The target was a DUF2249 domain-containing protein from Actinomycetota.

Target sequence: MSDATPIPLPESRGCGCSTPATGVPELDARLLPRAVRHAAVLGAFDAVPAGGALDLVTPHRPTPLLRQIAAKLDGQVSVVELEHGADEWRGRITREAVAG

Starting minibinder sequence: SNSFLDNLFEEIYQALLEMGILEANARILDRIMDDLHDVIKEAKKRSEKAFERMAEEAANKIVNQFPHLSEKKRKELARRAKRIILRFLKKLKQ

However plausible they look, the structures and binding effects described here were all computed, and none was measured.

The first variant carried M33->H, in helix 2 of the binder, where the methionine had rested against target H60, T63 and P64. With this mutation, the complex was predicted to be far less stable. The variant could not be placed reliably on the target, so there were no new contacts to read. A rigid, polar ring was probably a poor substitute for a flexible, nonpolar chain at this spot. The starting design remained the parent sequence.

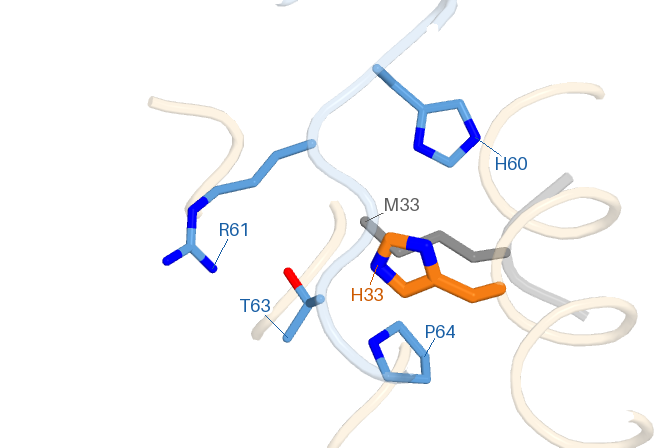
M33->H, with the old side chain in gray, the new one in orange, and target H60, R61, T63 and P64 in blue. Here and below, any dashes link polar atoms that lie close in one sampled model; the text counts only contacts that most of the models share.

N2->P changed a loop residue just ahead of binder helix 1 that had no lasting contact with the target. The variant's predicted grip on the target tightened. The proline made no lasting contact either, so the interface did not explain the gain. Proline restricts the backbone and often suits the start of a helix, so it may have steadied this end of the binder. The variant became the parent sequence.

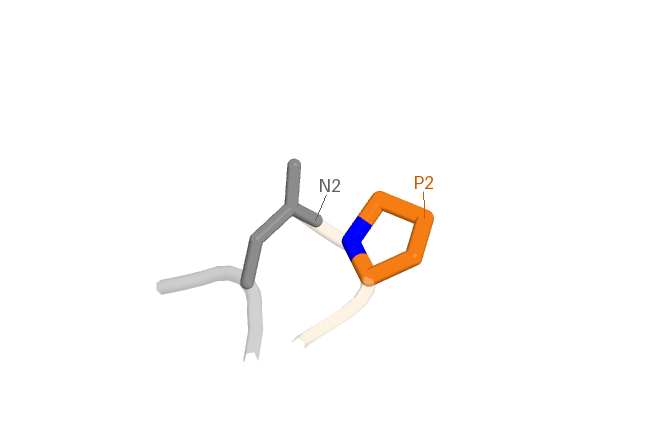
N2->P, with no target residue near enough to be drawn.

K44->R exchanged one positive side chain for another in binder helix 2, where the lysine had not engaged the target consistently. The computed effect on binding was about neutral. The arginine likewise found no regular partner, which fitted the lack of change, and the parent sequence kept K44.

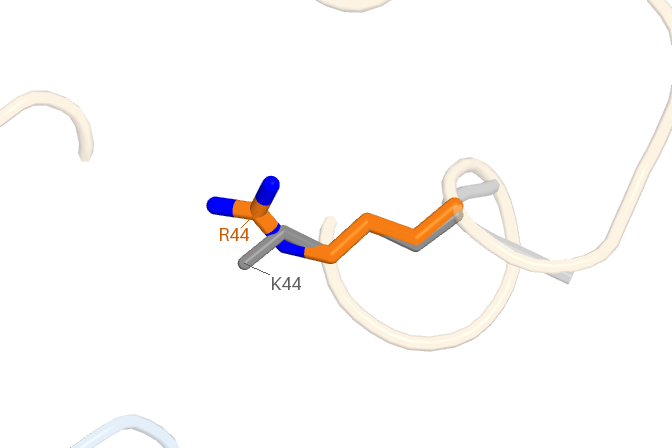
K44->R, with no target residue within drawing distance.

A26->Q lengthened a helix 2 side chain that had sat against target Q68. In the model, it made the binder less sticky toward the target. The glutamine touched target P64 as well as Q68, and binder D30 picked up packing against target H38. The added contact evidently did not help, perhaps because a long polar side chain was costly to confine where a methyl group had sufficed. The mutation was dropped.

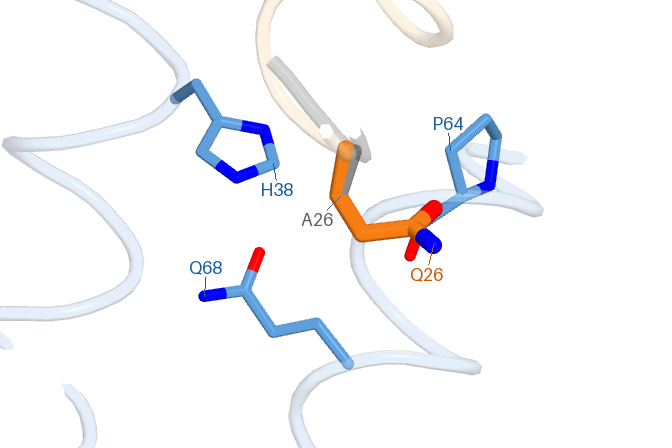
A26->Q beside target H38, P64 and Q68.

S3->L replaced a serine at the start of binder helix 1 that had only grazed target H84. The sequence containing it was predicted to bind more tightly. The leucine itself held no steady contact, but binder P2 now lay against target H84 and formed a backbone hydrogen bond to it, and binder H37 gained a hydrogen bond to target D87. Binder D6 lost a hydrogen bond to target T63, and binder M33 lost contact with target P64. The benefit seemed indirect, possibly because leucine's preference for helices shifted how the N-terminus sat. L3 joined P2 in the parent sequence.

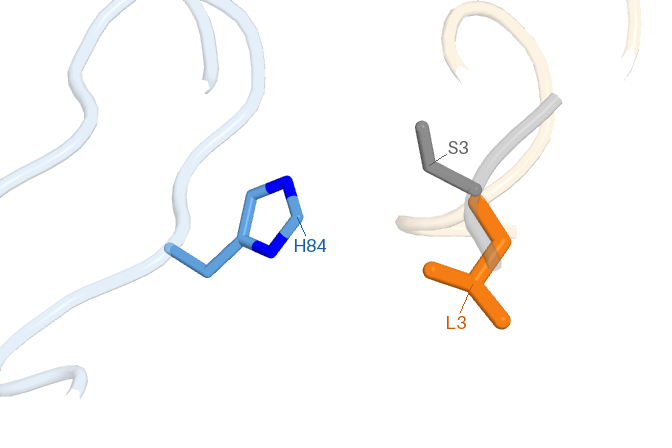
S3->L beside target H84.

L29->W put a large aromatic ring in helix 2, where the leucine had leaned on target P64. The bottom line was much poorer predicted binding. No dependable arrangement of the complex emerged. The likeliest reading was that leucine fitted the target's proline ring closely and tryptophan was too bulky for the same space. L29 was retained.

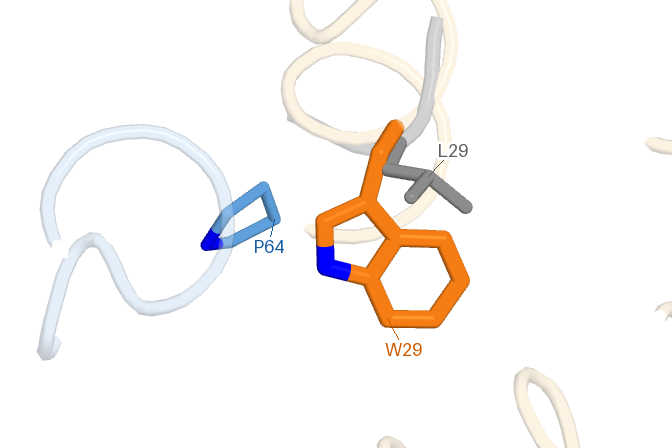
L29->W near target P64, with the variant laid onto the pose of the parent sequence.

K44->R was tried again, now alongside P2 and L3, with the lysine still lacking a steady target partner. With the arginine in place, the complex was expected to be about as stable as before. This time R44 formed a salt bridge with target D87. An exposed ion pair often gains little over the same charges surrounded by water, which may be why it made no clear difference. The parent sequence was unchanged.

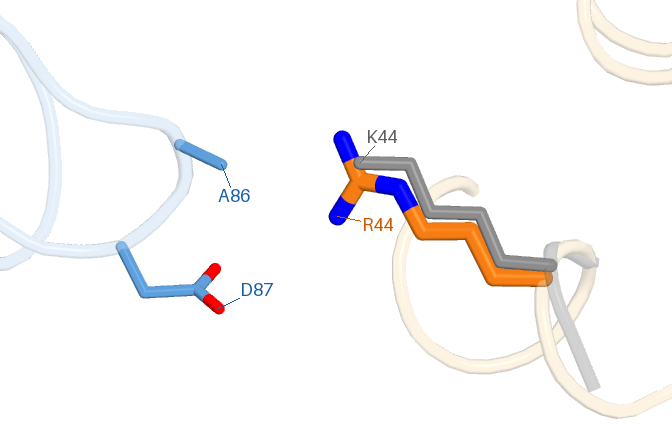
K44->R beside target A86 and D87.

D30->E/M33->H/D34->N altered a cluster in binder helix 2. D30 had hydrogen-bonded to target H38 and the backbone of target L65 while touching target P64. M33 had lain against target H60, and D34 had hydrogen-bonded to that histidine and rested against target R34. The modelled grip of this variant loosened greatly. Its position on the target was too uncertain to assign contacts. M33->H had been very damaging alone and could have accounted for the result, so nothing could be concluded about the other two mutations separately. None was carried forward.

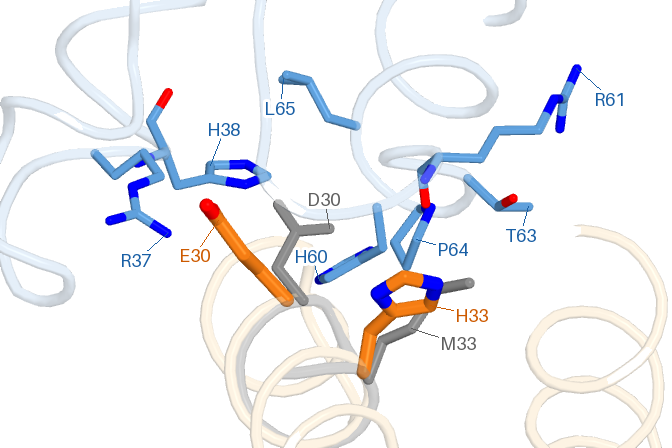
D30->E/M33->H among target R37, H38, H60, R61, T63, P64 and L65, with the variant laid onto the pose of the parent sequence.

E10->R reversed the charge of a helix 1 residue that had formed a salt bridge with target R67. The predicted effect on binding was strongly detrimental. The arginine made no sustained contact with the target, and a new salt bridge between binder D34 and target R37 did not make up the difference. The mutation had probably turned an attraction to target R67 into a repulsion. The parent sequence kept E10.

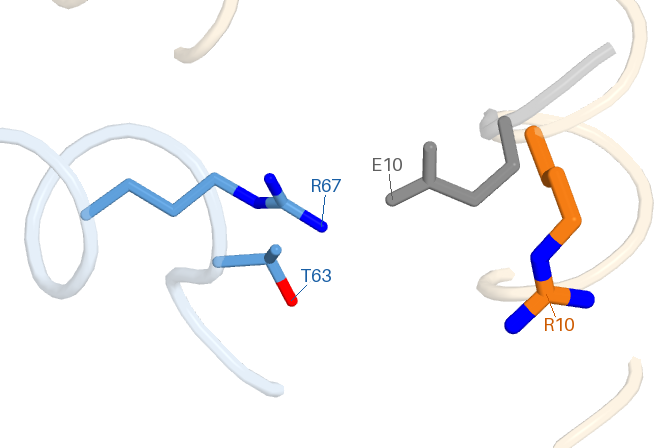
E10->R beside target T63 and R67.

R27->A trimmed a helix 2 arginine that had lain against target H38. In the model, this left the binder about as sticky toward the target as before. The alanine still reached target H38, suggesting that the contact needed only the part of the residue nearest the backbone. The mutation was not adopted from this variant.

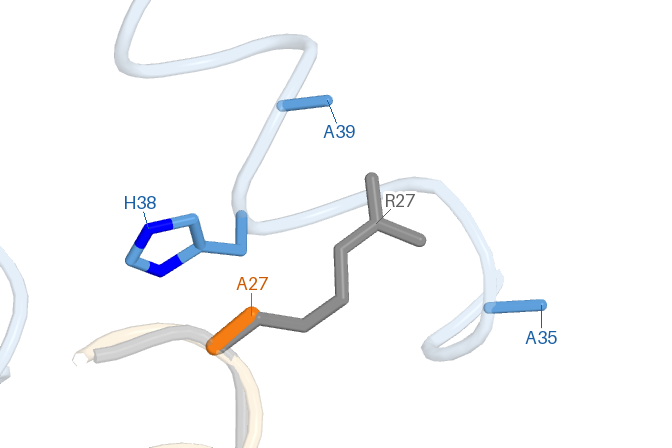
R27->A beside target A35, H38 and A39.

H37->F changed a helix 2 histidine that had nestled against target P59 and H60 and hydrogen-bonded to target D87 and the backbone of target A86. The sequence containing it was predicted to bind with roughly unchanged tightness. The phenylalanine kept the contacts with P59 and H60 but could not make the hydrogen bonds. Meanwhile, target P64 regained contact with binder M33 and lost it with binder A26. The ring's packing appeared to matter more than its polar bonds, or else better nonpolar contact offset their loss. H37 stayed in the parent sequence.

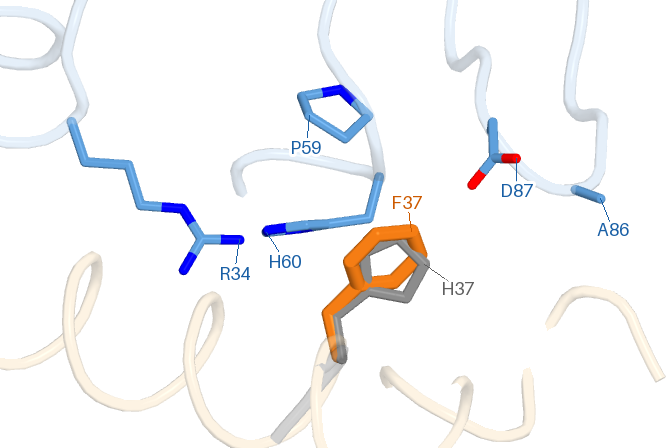
H37->F among target R34, P59, H60, A86 and D87.

D6->E/R27->A/R31->L spanned two binder helices. In helix 1, D6 had only brushed target R61, T63 and H84. In helix 2, R27 had touched target H38, and R31 had no regular partner. The net result was improved predicted binding. E6 reached target T63 and hydrogen-bonded to it, A27 kept the contact with target H38, and L31 settled against target R34. Salt bridges appeared from binder D34 to target R37 and from binder D35 to target R34, and binder M33 met target P64 again. The hydrogen bonds from binder P2 to target H84 and from binder H37 to target D87 were lost.

Glutamate's longer reach, the new leucine contact and the removal of positive charge near the target's arginines could each have helped. R27->A alone had been about neutral, but the other two mutations were not separated, so neither could be given the credit. All three entered the parent sequence.

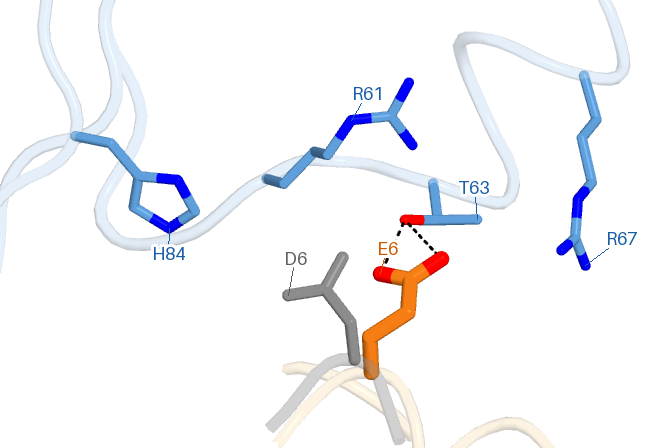
D6->E beside target R61, T63, R67 and H84.

K44->R was then made in this new background, where the lysine again had no persistent target contact. Given the mutation, the complex was predicted to be neither clearly more nor clearly less stable. The arginine made no lasting contact, and the earlier salt bridge to target D87 did not recur. The two basic residues seemed interchangeable here, and K44 was kept.

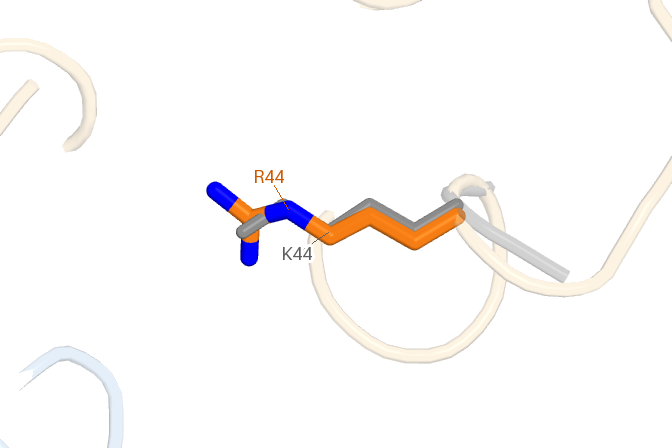
K44->R, with no target residue close enough to appear.

F9->M replaced a helix 1 aromatic ring that had pressed against target P64. The variant's computed grip on the target loosened. The methionine only skimmed P64. Aromatic faces stack well against proline rings, and a thinner, more flexible chain probably could not supply the same surface, despite being hydrophobic too. The parent sequence kept F9.

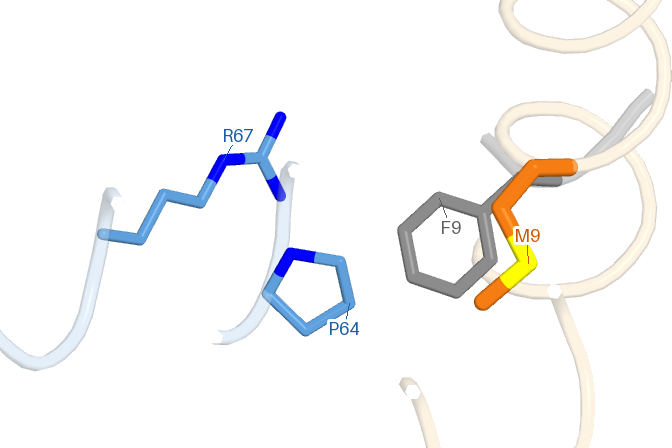
F9->M beside target P64 and R67.

D30->S shortened and neutralized the helix 2 residue that had hydrogen-bonded to target H38 and the backbone of target L65 and had touched target P64. The predicted effect on binding was favorable. The serine kept the hydrogen bond to H38 and sat snugly against that residue, giving up the P64 and L65 contacts. Elsewhere, binder E6 came against target R61, and binder H37 recovered its hydrogen bond to target D87. Binder A26 lost contact with target P64, and binder D34 lost its salt bridge to target R37. A small hydroxyl may have satisfied the target histidine without the cost of partly burying a charge. This variant became the parent sequence.

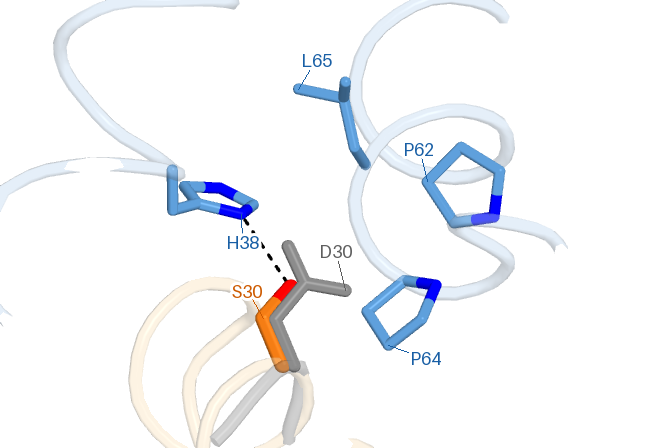
D30->S among target H38, P62, P64 and L65.

D34->S made the same substitution one turn along helix 2, where the aspartate had rested against target R34 and hydrogen-bonded to target H60. In the model, it left the binder far less sticky toward the target. No trustworthy binding geometry was found. Serine was probably too short to preserve those contacts, and it removed a negative charge close to target R34 and R37. Binder D34 was retained.

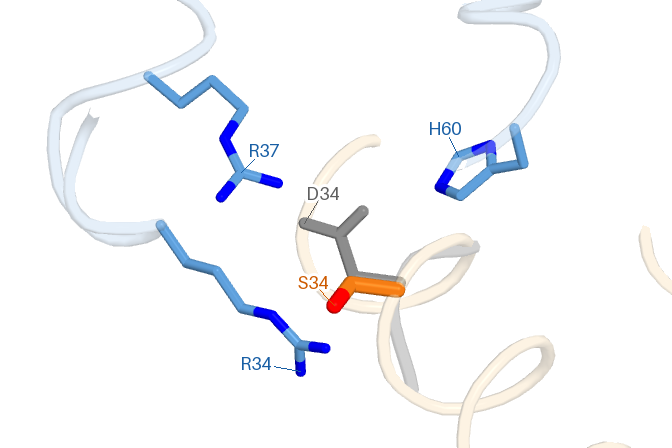
D34->S near target R34, R37 and H60, with the variant laid onto the pose of the parent sequence.

L29->R put a charged side chain in place of the helix 2 leucine that had lain against target P64. The sequence containing it was predicted to bind much more loosely. The model gave no reliable placement from which to read contacts. Arginine and tryptophan are both larger than leucine and both carry polar groups, so the two results suggested a need for a compact, nonpolar side chain here. The parent sequence stayed as it was.

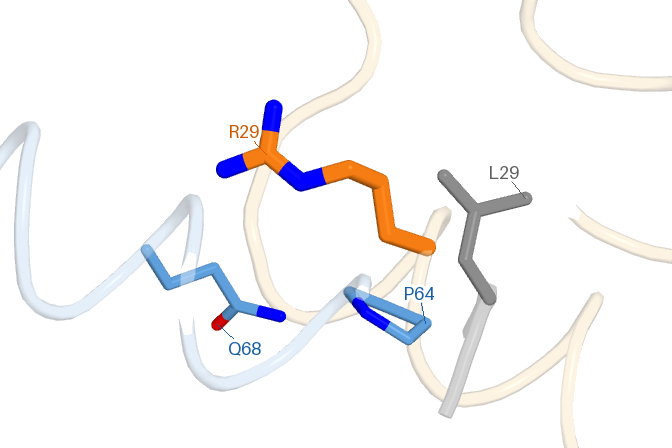
L29->R beside target P64 and Q68.

The best design overall carried N2->P/S3->L/D6->E/R27->A/D30->S/R31->L. It was predicted to bind far better than the starting design, and its interface was modelled with confidence.

Final sequence: SPLFLENLFEEIYQALLEMGILEANAAILSLIMDDLHDVIKEAKKRSEKAFERMAEEAANKIVNQFPHLSEKKRKELARRAKRIILRFLKKLKQ

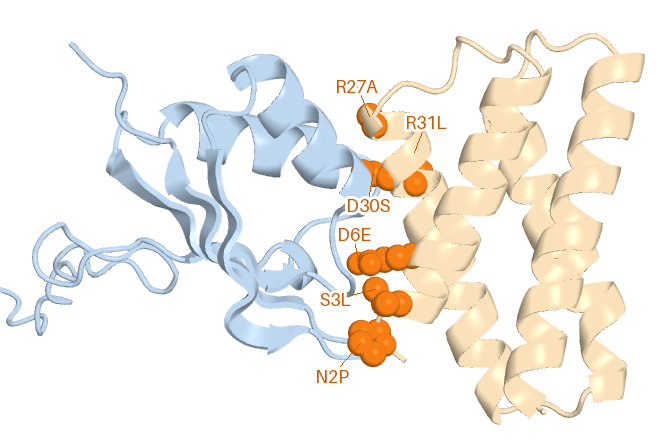
The whole final complex, with the target in pale blue, the binder in pale orange, and the side chains that differ from the start as orange spheres.

Taken together, the predictions favored a closely fitted nonpolar core around target P64, made of an aromatic ring at binder position 9, leucine at 29 and methionine at 33, the last also reaching target H60 and T63. Around that core they favored acidic side chains, above all binder E10 paired with target R67, and binder D34 set against target R34 and H60. Binder D35 and D38 also paired with target R34, though neither was varied. Small residues were preferred at binder position 26, as alanine against target Q68, and at 30, as a serine hydrogen-bonded to target H38. Either histidine or phenylalanine served at binder position 37, over target P59 and H60, and positions 27 and 44 were indifferent to the mutations tried. Binder P2 and L3 seemed to help indirectly, while E6 and L31 were supported only as part of a group.

The changes to avoid, by these predictions, were a bulky or charged residue at binder position 29, histidine at 33, a positive charge at 10 and serine in place of the acid at 34. Methionine in place of the ring at 9 and glutamine at 26 were also disfavored, though less severely.